Client: The target is an acylphosphatase from Gammaproteobacteria, possibly just one domain, and the binder is a nanobody.

Target: MQKKAINCIVSGRVQGVGFRMSTSQQCKLLGLKGWVRNLDNGNVEVYVCGDQNLLIQIHKWLLHGPSLAKVINVECVNTDYQEYEDFSIR

Starting nanobody: EVQLVESGGGLVQPGGSLRLSCAASGGDANMKNAGWFRQAPGKEREFVAAISTRRGLTAYADSVKGRFTISADNSKNTAYLQMNSLKPEDTAVYYCAKKRKGEFADWGQGTLVTVSS

Backbone model:
């Protein structure tokens, strides 16, 4: 199984709505590794690595996020794979 | 070593139902973190569903939401996939998987589901 990585920038009303915790829960459920953090500009940045099909699944989830979020845009790019042991909130 | 054995596949007409089972044995045989994947002829294996019984969470591919339900019975070390309202595009070999160190790493040999009139 070839592992890949994406880095996603999520914009909208996405901070203070449980976005980072919910992303962590979804990634752990799917067996994906990486991290999520709030950016100073109000966006959320997600680095996620793992199986290609599971990356597609988390990308689709990020388009909506948790119920309190209002996601306006998700911009994901393929990036270098980095080995992580878990998924963390930064 | 853990072994996973799928069962319950077969031929069914469109609109029908099947229930797949995945029994784990050997090693660390719990099904607390299980998943189902499928591979249609000529296509790459794709995600179908995942469950974490400890966290009480499930996830489904968009193509199966509302029709398929993943569950697990940890007293029997078995995961299930209830498949309702089956369509010809659900025809595939279905694989169960179990996590090891947070990733789906243990896989069964697959069970064939054919949905055809």
């Amino acid at each position: 199984m070839q592992k890949k990585a994406i880095n996603c920038i999520v914009s909208g009303r996405v901070q203070g709505v449980g976005f980072r915790m919910s992303t962590s829960q979804q990634c752990k459920l799917l067996g994906l590794k990486g991290w999520v953090r709030n950016l100073d500009n109000g966006n959320v940045e997600v680095y996620v690595c793992g199986d290609q099909n599971l990356l597609i699944q988390i990308h689709k989830w990020l388009l909506h996020g948790p119920s309190l979020a209002k996601v306006i845009n998700v911009e994901c790019v393929n990036t270098d794979y980095q080995e992580y042991e878990d998924f963390s909130i930064r | 070593e853990v072994q996973l054995v799928e069962s319950g596949g077969g031929l069914v007409q469109p609109g029908g139902s099947l229930r797949l089972s995945c029994a784990a044995s050997g090693g660390d045989a719990n099904m607390k973190n299980a998943g189902w994947f499928r591979q249609a002829p000529g296509k790459e294996r794709e995600f179908v569903a995942a469950i974490s019984t400890r966290r009480g969470l499930t996830a489904y591919a968009d193509s199966v939401k509302g029709r398929f339900t993943i569950s697990a019975d940890n007293s029997k070390n078995t995961a299930y996939l209830q498949m309702n309202s089956l369509k010809p595009e659900d025809t595939a070999v279905y694989y169960c998987a179990k996590k090891r160190k947070g990733e789906f790493a243990d896989w069964g040999q697959g069970t064939l589901v054919t949905v055809s009139s």

What is the site like?

Consultant: Target leucines L29, L30 and L54 form a hydrophobic patch on two helices, bordered by lysines K3, K28 and K33. The nanobody covers it with CDR2, CDR3 and framework residues F37 and F47. Numbering is sequential along each chain, not an antibody scheme. Nothing is measured in a lab: structures are predicted, and a computed interface score decides each effect.

Client: Take each variant against the incumbent, the best design so far. What do L57D and G102S do?

Consultant: Binder L57, in CDR2, packs against target Q25 and L29; G102, in CDR3, only grazes target G31 and K33. Predicted binding is greatly reduced. S102 hydrogen-bonds to the target's E85 backbone, but D57 hardly reaches its neighbors, and binder R55, K99 and K101 each lose a contact. Aspartate probably suits a leucine surface poorly, though neither mutation is isolated.

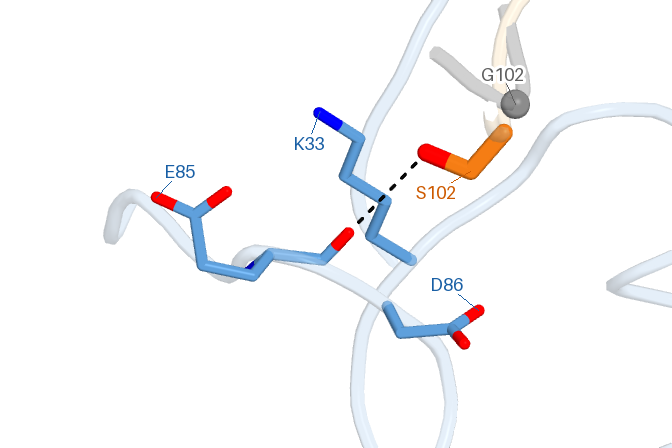
G102S near target K33, E85 and D86, with the old side chain gray, the new one orange and target residues blue. These views use one predicted model apiece and draw its polar contacts as dashes; some don't hold up in repeat predictions, and the text doesn't count them.

Client: And F104Y?

Consultant: F104, in CDR3, rests on target L30 and L54. The variant scores below the incumbent. Tyrosine keeps L54 and hydrogen-bonds to the L29 backbone, but gives up L30. The polar bond apparently fails to repay the lost hydrophobic packing.

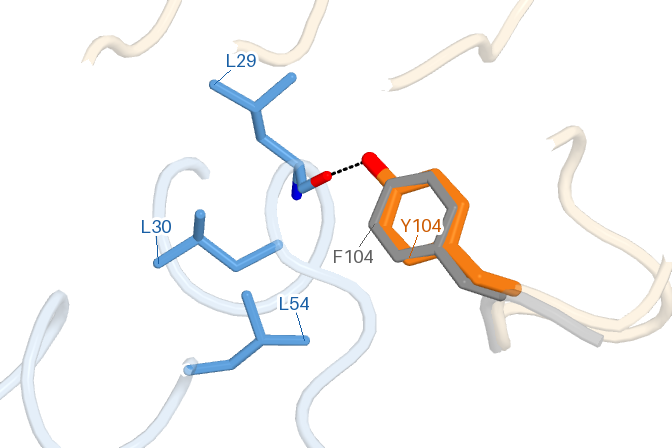
F104Y with target L29, L30 and L54.

Client: What about G102Q with F104L?

Consultant: These replace the glycine skimming target G31 and K33 and the ring on target L30 and L54. The result is far inferior by the score, with no reliable pose to read contacts from. Leucine may cover the patch less well, but either mutation could be responsible.

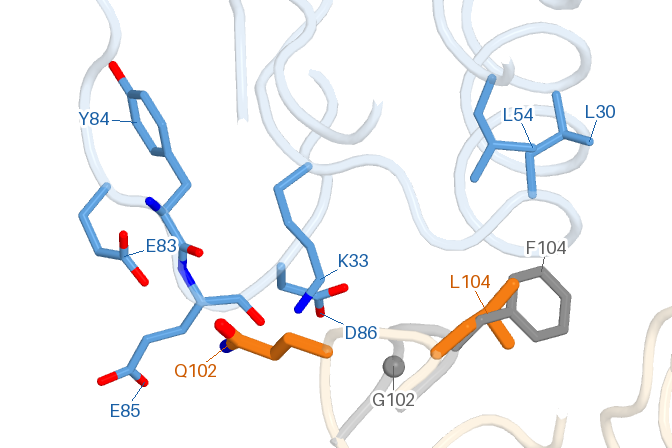
G102Q and F104L overlaid on the earlier pose, near target L30, K33, L54 and D86.

Client: G102L alone?

Consultant: Changing just that glycine, at the edge of target G31 and K33, brings a large predicted loss. The pose is uncertain, so I can only suggest that a greasy side chain fits badly among the charged residues nearby.

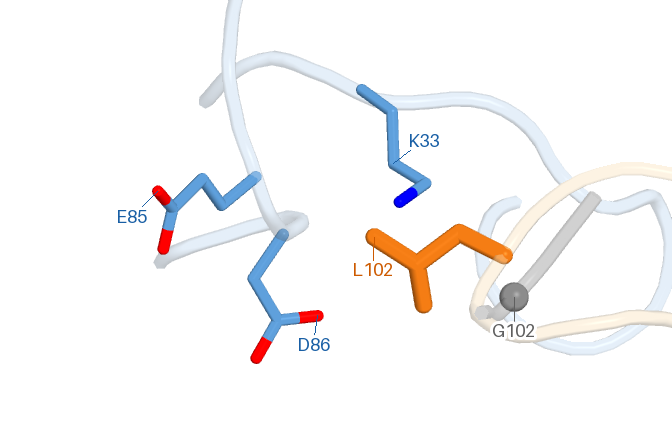
G102L overlaid on the earlier pose, beside target K33, E85 and D86.

Client: How does L57Y fare?

Consultant: The binder's leucine lies against target Q25 and L29. With tyrosine, the design scores far below the incumbent and has no dependable placement. The ring may be too bulky here.

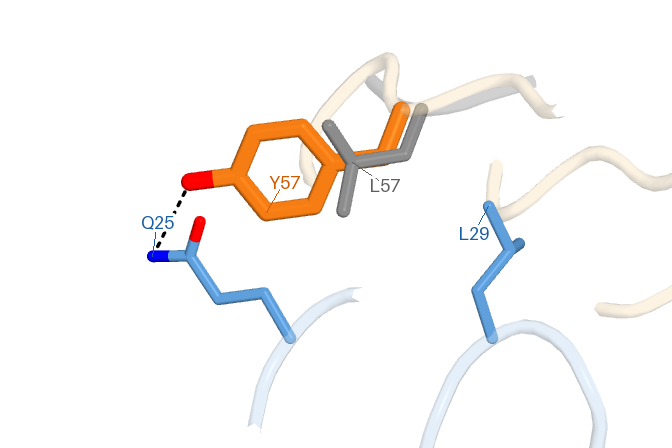
L57Y beside target Q25 and L29.

Client: I51D together with R55P?

Consultant: Both are in CDR2. I51 brushes target L29, while R55 leans on target K28, putting two positive charges close together. Predicted binding is essentially unchanged, so the starting design stays. D51 still just brushes L29, and P55 makes no lasting contact. Losing the packing and the repulsion together may cancel out.

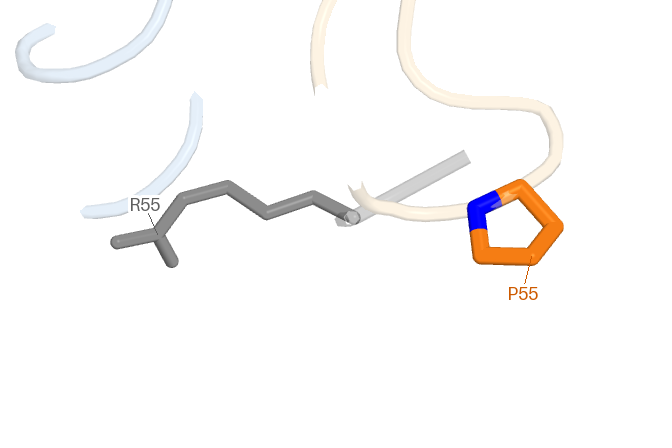
R55P with the old binder overlaid on the new pose, and no target residue close enough to draw.

Client: What happens with A59F?

Consultant: A59, in CDR2, touches only target L29. This variant is superior by the score and becomes the incumbent. Phenylalanine reaches target Q26, L29, L30, Q57 and W61, spanning both helices. Filling that largely hydrophobic space seems to outweigh two lost backbone hydrogen bonds, from binder R45 to target N53 and binder Y60 to target Q57.

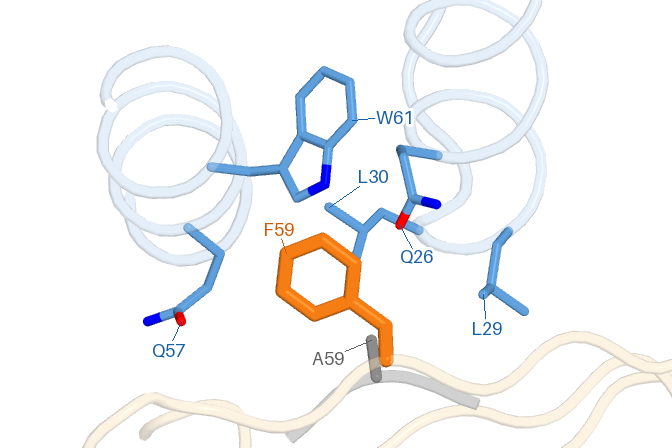
A59F among target Q26, L29, L30, Q57 and W61.

Client: On that background, G102S with F104L?

Consultant: G102 still skims target G31 and K33, and F104 now packs against target L30. The pair gives a large predicted loss and no trustworthy pose. Each mutation has appeared in another poor pairing, so I cannot separate their effects.

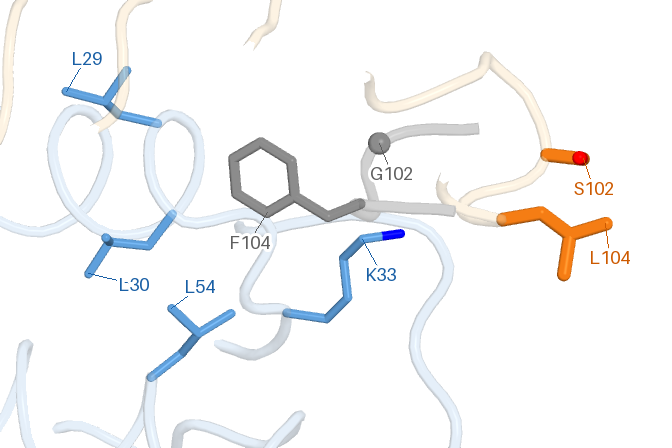
G102S and F104L overlaid on the earlier pose, near target L29, L30, K33 and L54.

Client: A50I plus E103R?

Consultant: A50, in CDR2, sits against target L29, and E103, in CDR3, forms a salt bridge with target K3. Predicted binding is reduced. I50 adds target L30. R103 bridges to target E83, packs against K33 and bonds to the G31 and C49 backbones, but brings positive charge near K3. Binder R45 regains its bond, while F47, L57 and F59 each lose a packing contact. Repulsion, crowding by isoleucine, or both may be at work.

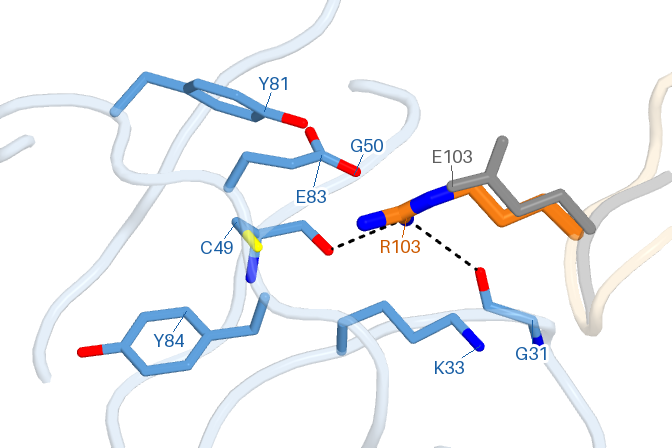
E103R near target G31, K33, C49 and E83.

Client: What of F59M and K99W?

Consultant: F59 fills the space between the helices, and K99, in CDR3, hydrogen-bonds to the backbone of target K28 and L29. The variant is far inferior by the score. M59 retains only target Q26 and L30; W99 lies against K28, L29 and G31 without those bonds. Thinner packing and lost hydrogen bonds could both contribute.

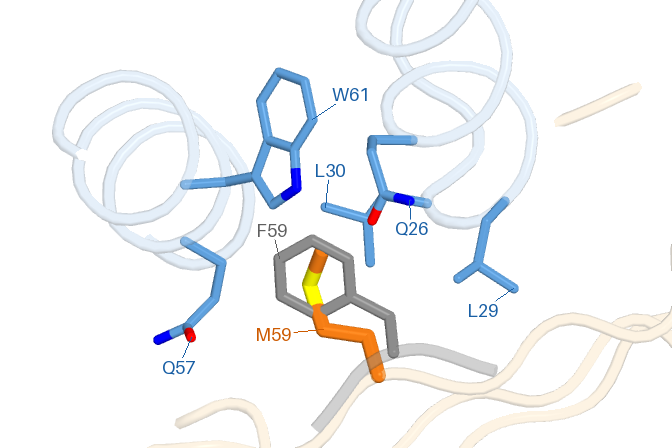
F59M with target Q26, L29, L30, Q57 and W61.

Client: E103D?

Consultant: The glutamate pairs with target K3. Aspartate scores below it. The charge is the same, but the salt bridge moves to target K33, suggesting that the extra carbon matters for reaching K3.

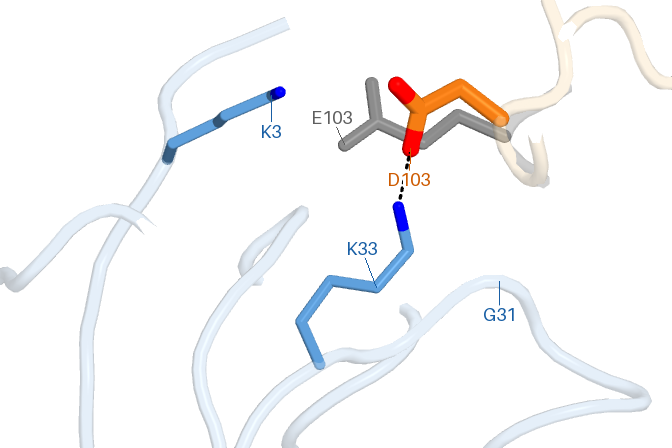
E103D with target K3, G31 and K33.

Client: And F59W?

Consultant: The phenyl ring contacts target Q26, L29, L30, Q57 and W61. Predicted binding is sharply reduced, and no pose emerges with confidence. The space that accepts phenylalanine is probably too tight for tryptophan's double ring.

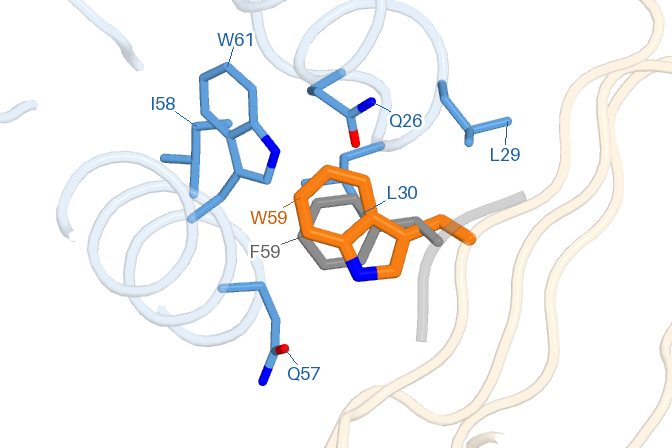
F59W among target Q26, L29, L30, Q57 and W61.

Client: R55T with L57V?

Consultant: In the incumbent, R55 only grazes target K28, and binder L57 packs against target Q25. The variant scores about level, so neither mutation is kept. T55 has no persistent contact, and V57 shifts to target L29, apparently an even trade for a compact hydrophobic side chain.

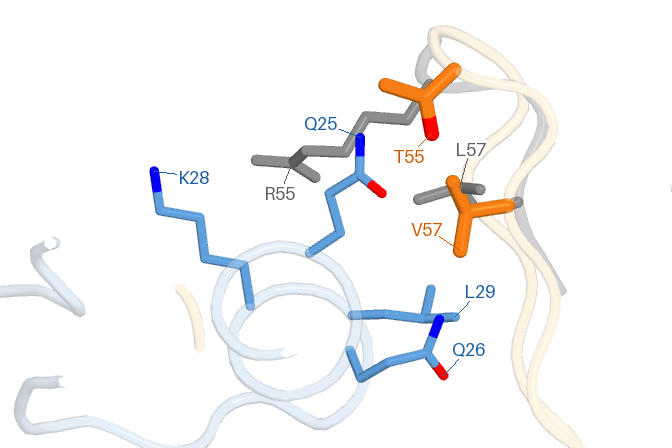
R55T and L57V near target Q25, Q26, K28 and L29.

Client: R54G with R55N?

Consultant: Binder R54, also in CDR2, has no stable target contact, and R55 hardly meets target K28. There is a predicted gain, and both mutations carry forward. Neither new residue holds a contact, so contacts do not explain it. Less positive charge or a more flexible loop might help, although earlier variants removing R55 scored level.

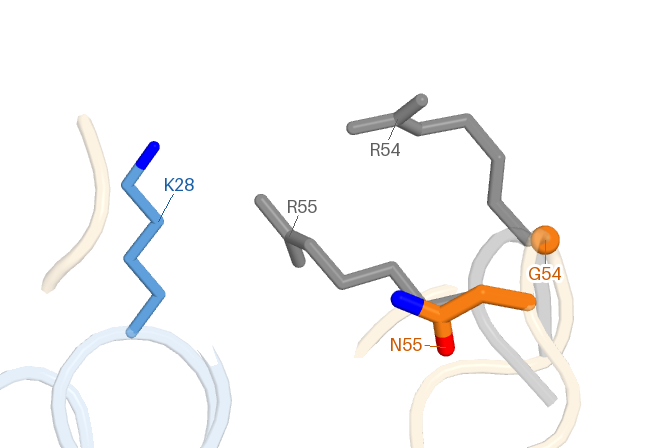
R54G and R55N near target K28.

Client: What does I51S do?

Consultant: I51 makes only glancing contact with target L29. Predicted binding is about unchanged, and the incumbent stands. Serine touches L29 just as lightly, so this side chain seems to contribute little to the interface.

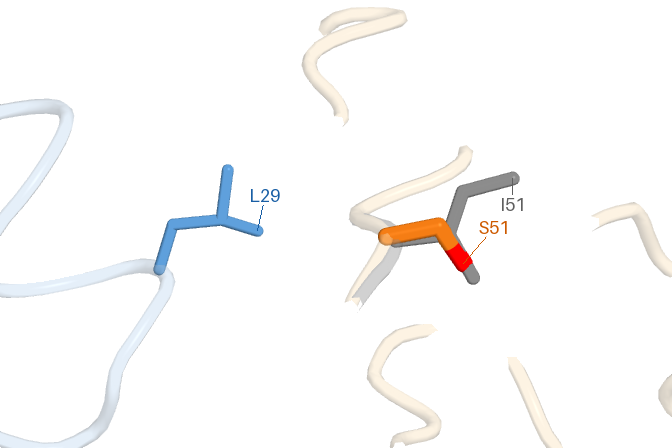
I51S beside target L29.

Client: K99Q with G102K?

Consultant: K99 bonds to the backbone of target K28 and L29, while G102 skims target G31 and K33. Predicted binding is improved, making this the incumbent. Q99 preserves both bonds without a charge, and K102 packs against target D86 and forms a salt bridge with it. Lysine offers a charge match that serine, glutamine and leucine could not, a plausible reason, though the two mutations share the credit.

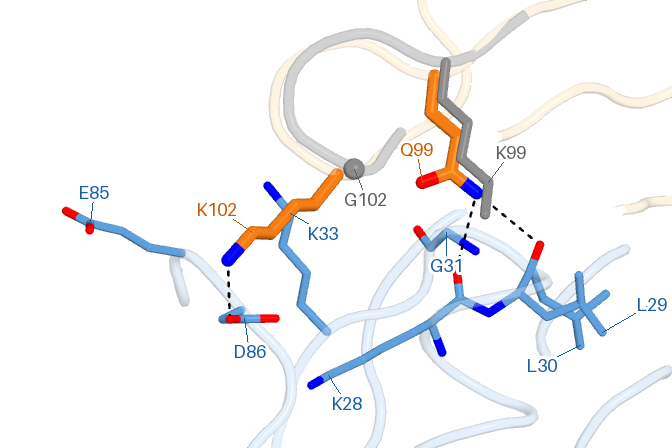
K99Q and G102K near target K28, L29, K33, E85 and D86.

Client: Which design is best overall?

Consultant: That one, carrying R54G, R55N, A59F, K99Q and G102K. It scores far above the start, with a confidently predicted interface.

Final nanobody: EVQLVESGGGLVQPGGSLRLSCAASGGDANMKNAGWFRQAPGKEREFVAAISTGNGLTFYADSVKGRFTISADNSKNTAYLQMNSLKPEDTAVYYCAKQRKKEFADWGQGTLVTVSS

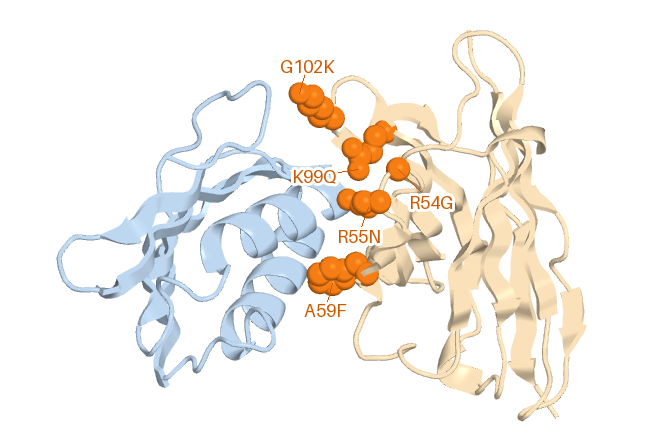
The whole final complex, target pale blue and binder pale orange, with side chains that differ from the start as orange spheres.

Client: So what does this target want from a binder?

Consultant: The predictions favor phenylalanines over its leucine patch: binder F59 between the helices, F104 on target L30, and framework F37 and F47 on target L54. Binder position 57 suits a compact hydrophobic residue such as leucine or valine.

Around the patch, they favor matched polar groups: a hydrogen-bond donor such as glutamine at 99 for the target's K28 and L29 backbone, lysine at 102 for target D86, and glutamate at 103, which bridges target K3 and K33 in the final design. Binder positions 51 and 55 appear tolerant, and the best design has no arginine at 54 or 55.

They argue against tryptophan at 59, tyrosine at 57 or 104, leucine at 102 and aspartate at 103. Aspartate at 57, methionine at 59, tryptophan at 99, arginine at 103 and leucine at 104 are also suspect, but appear only alongside other mutations.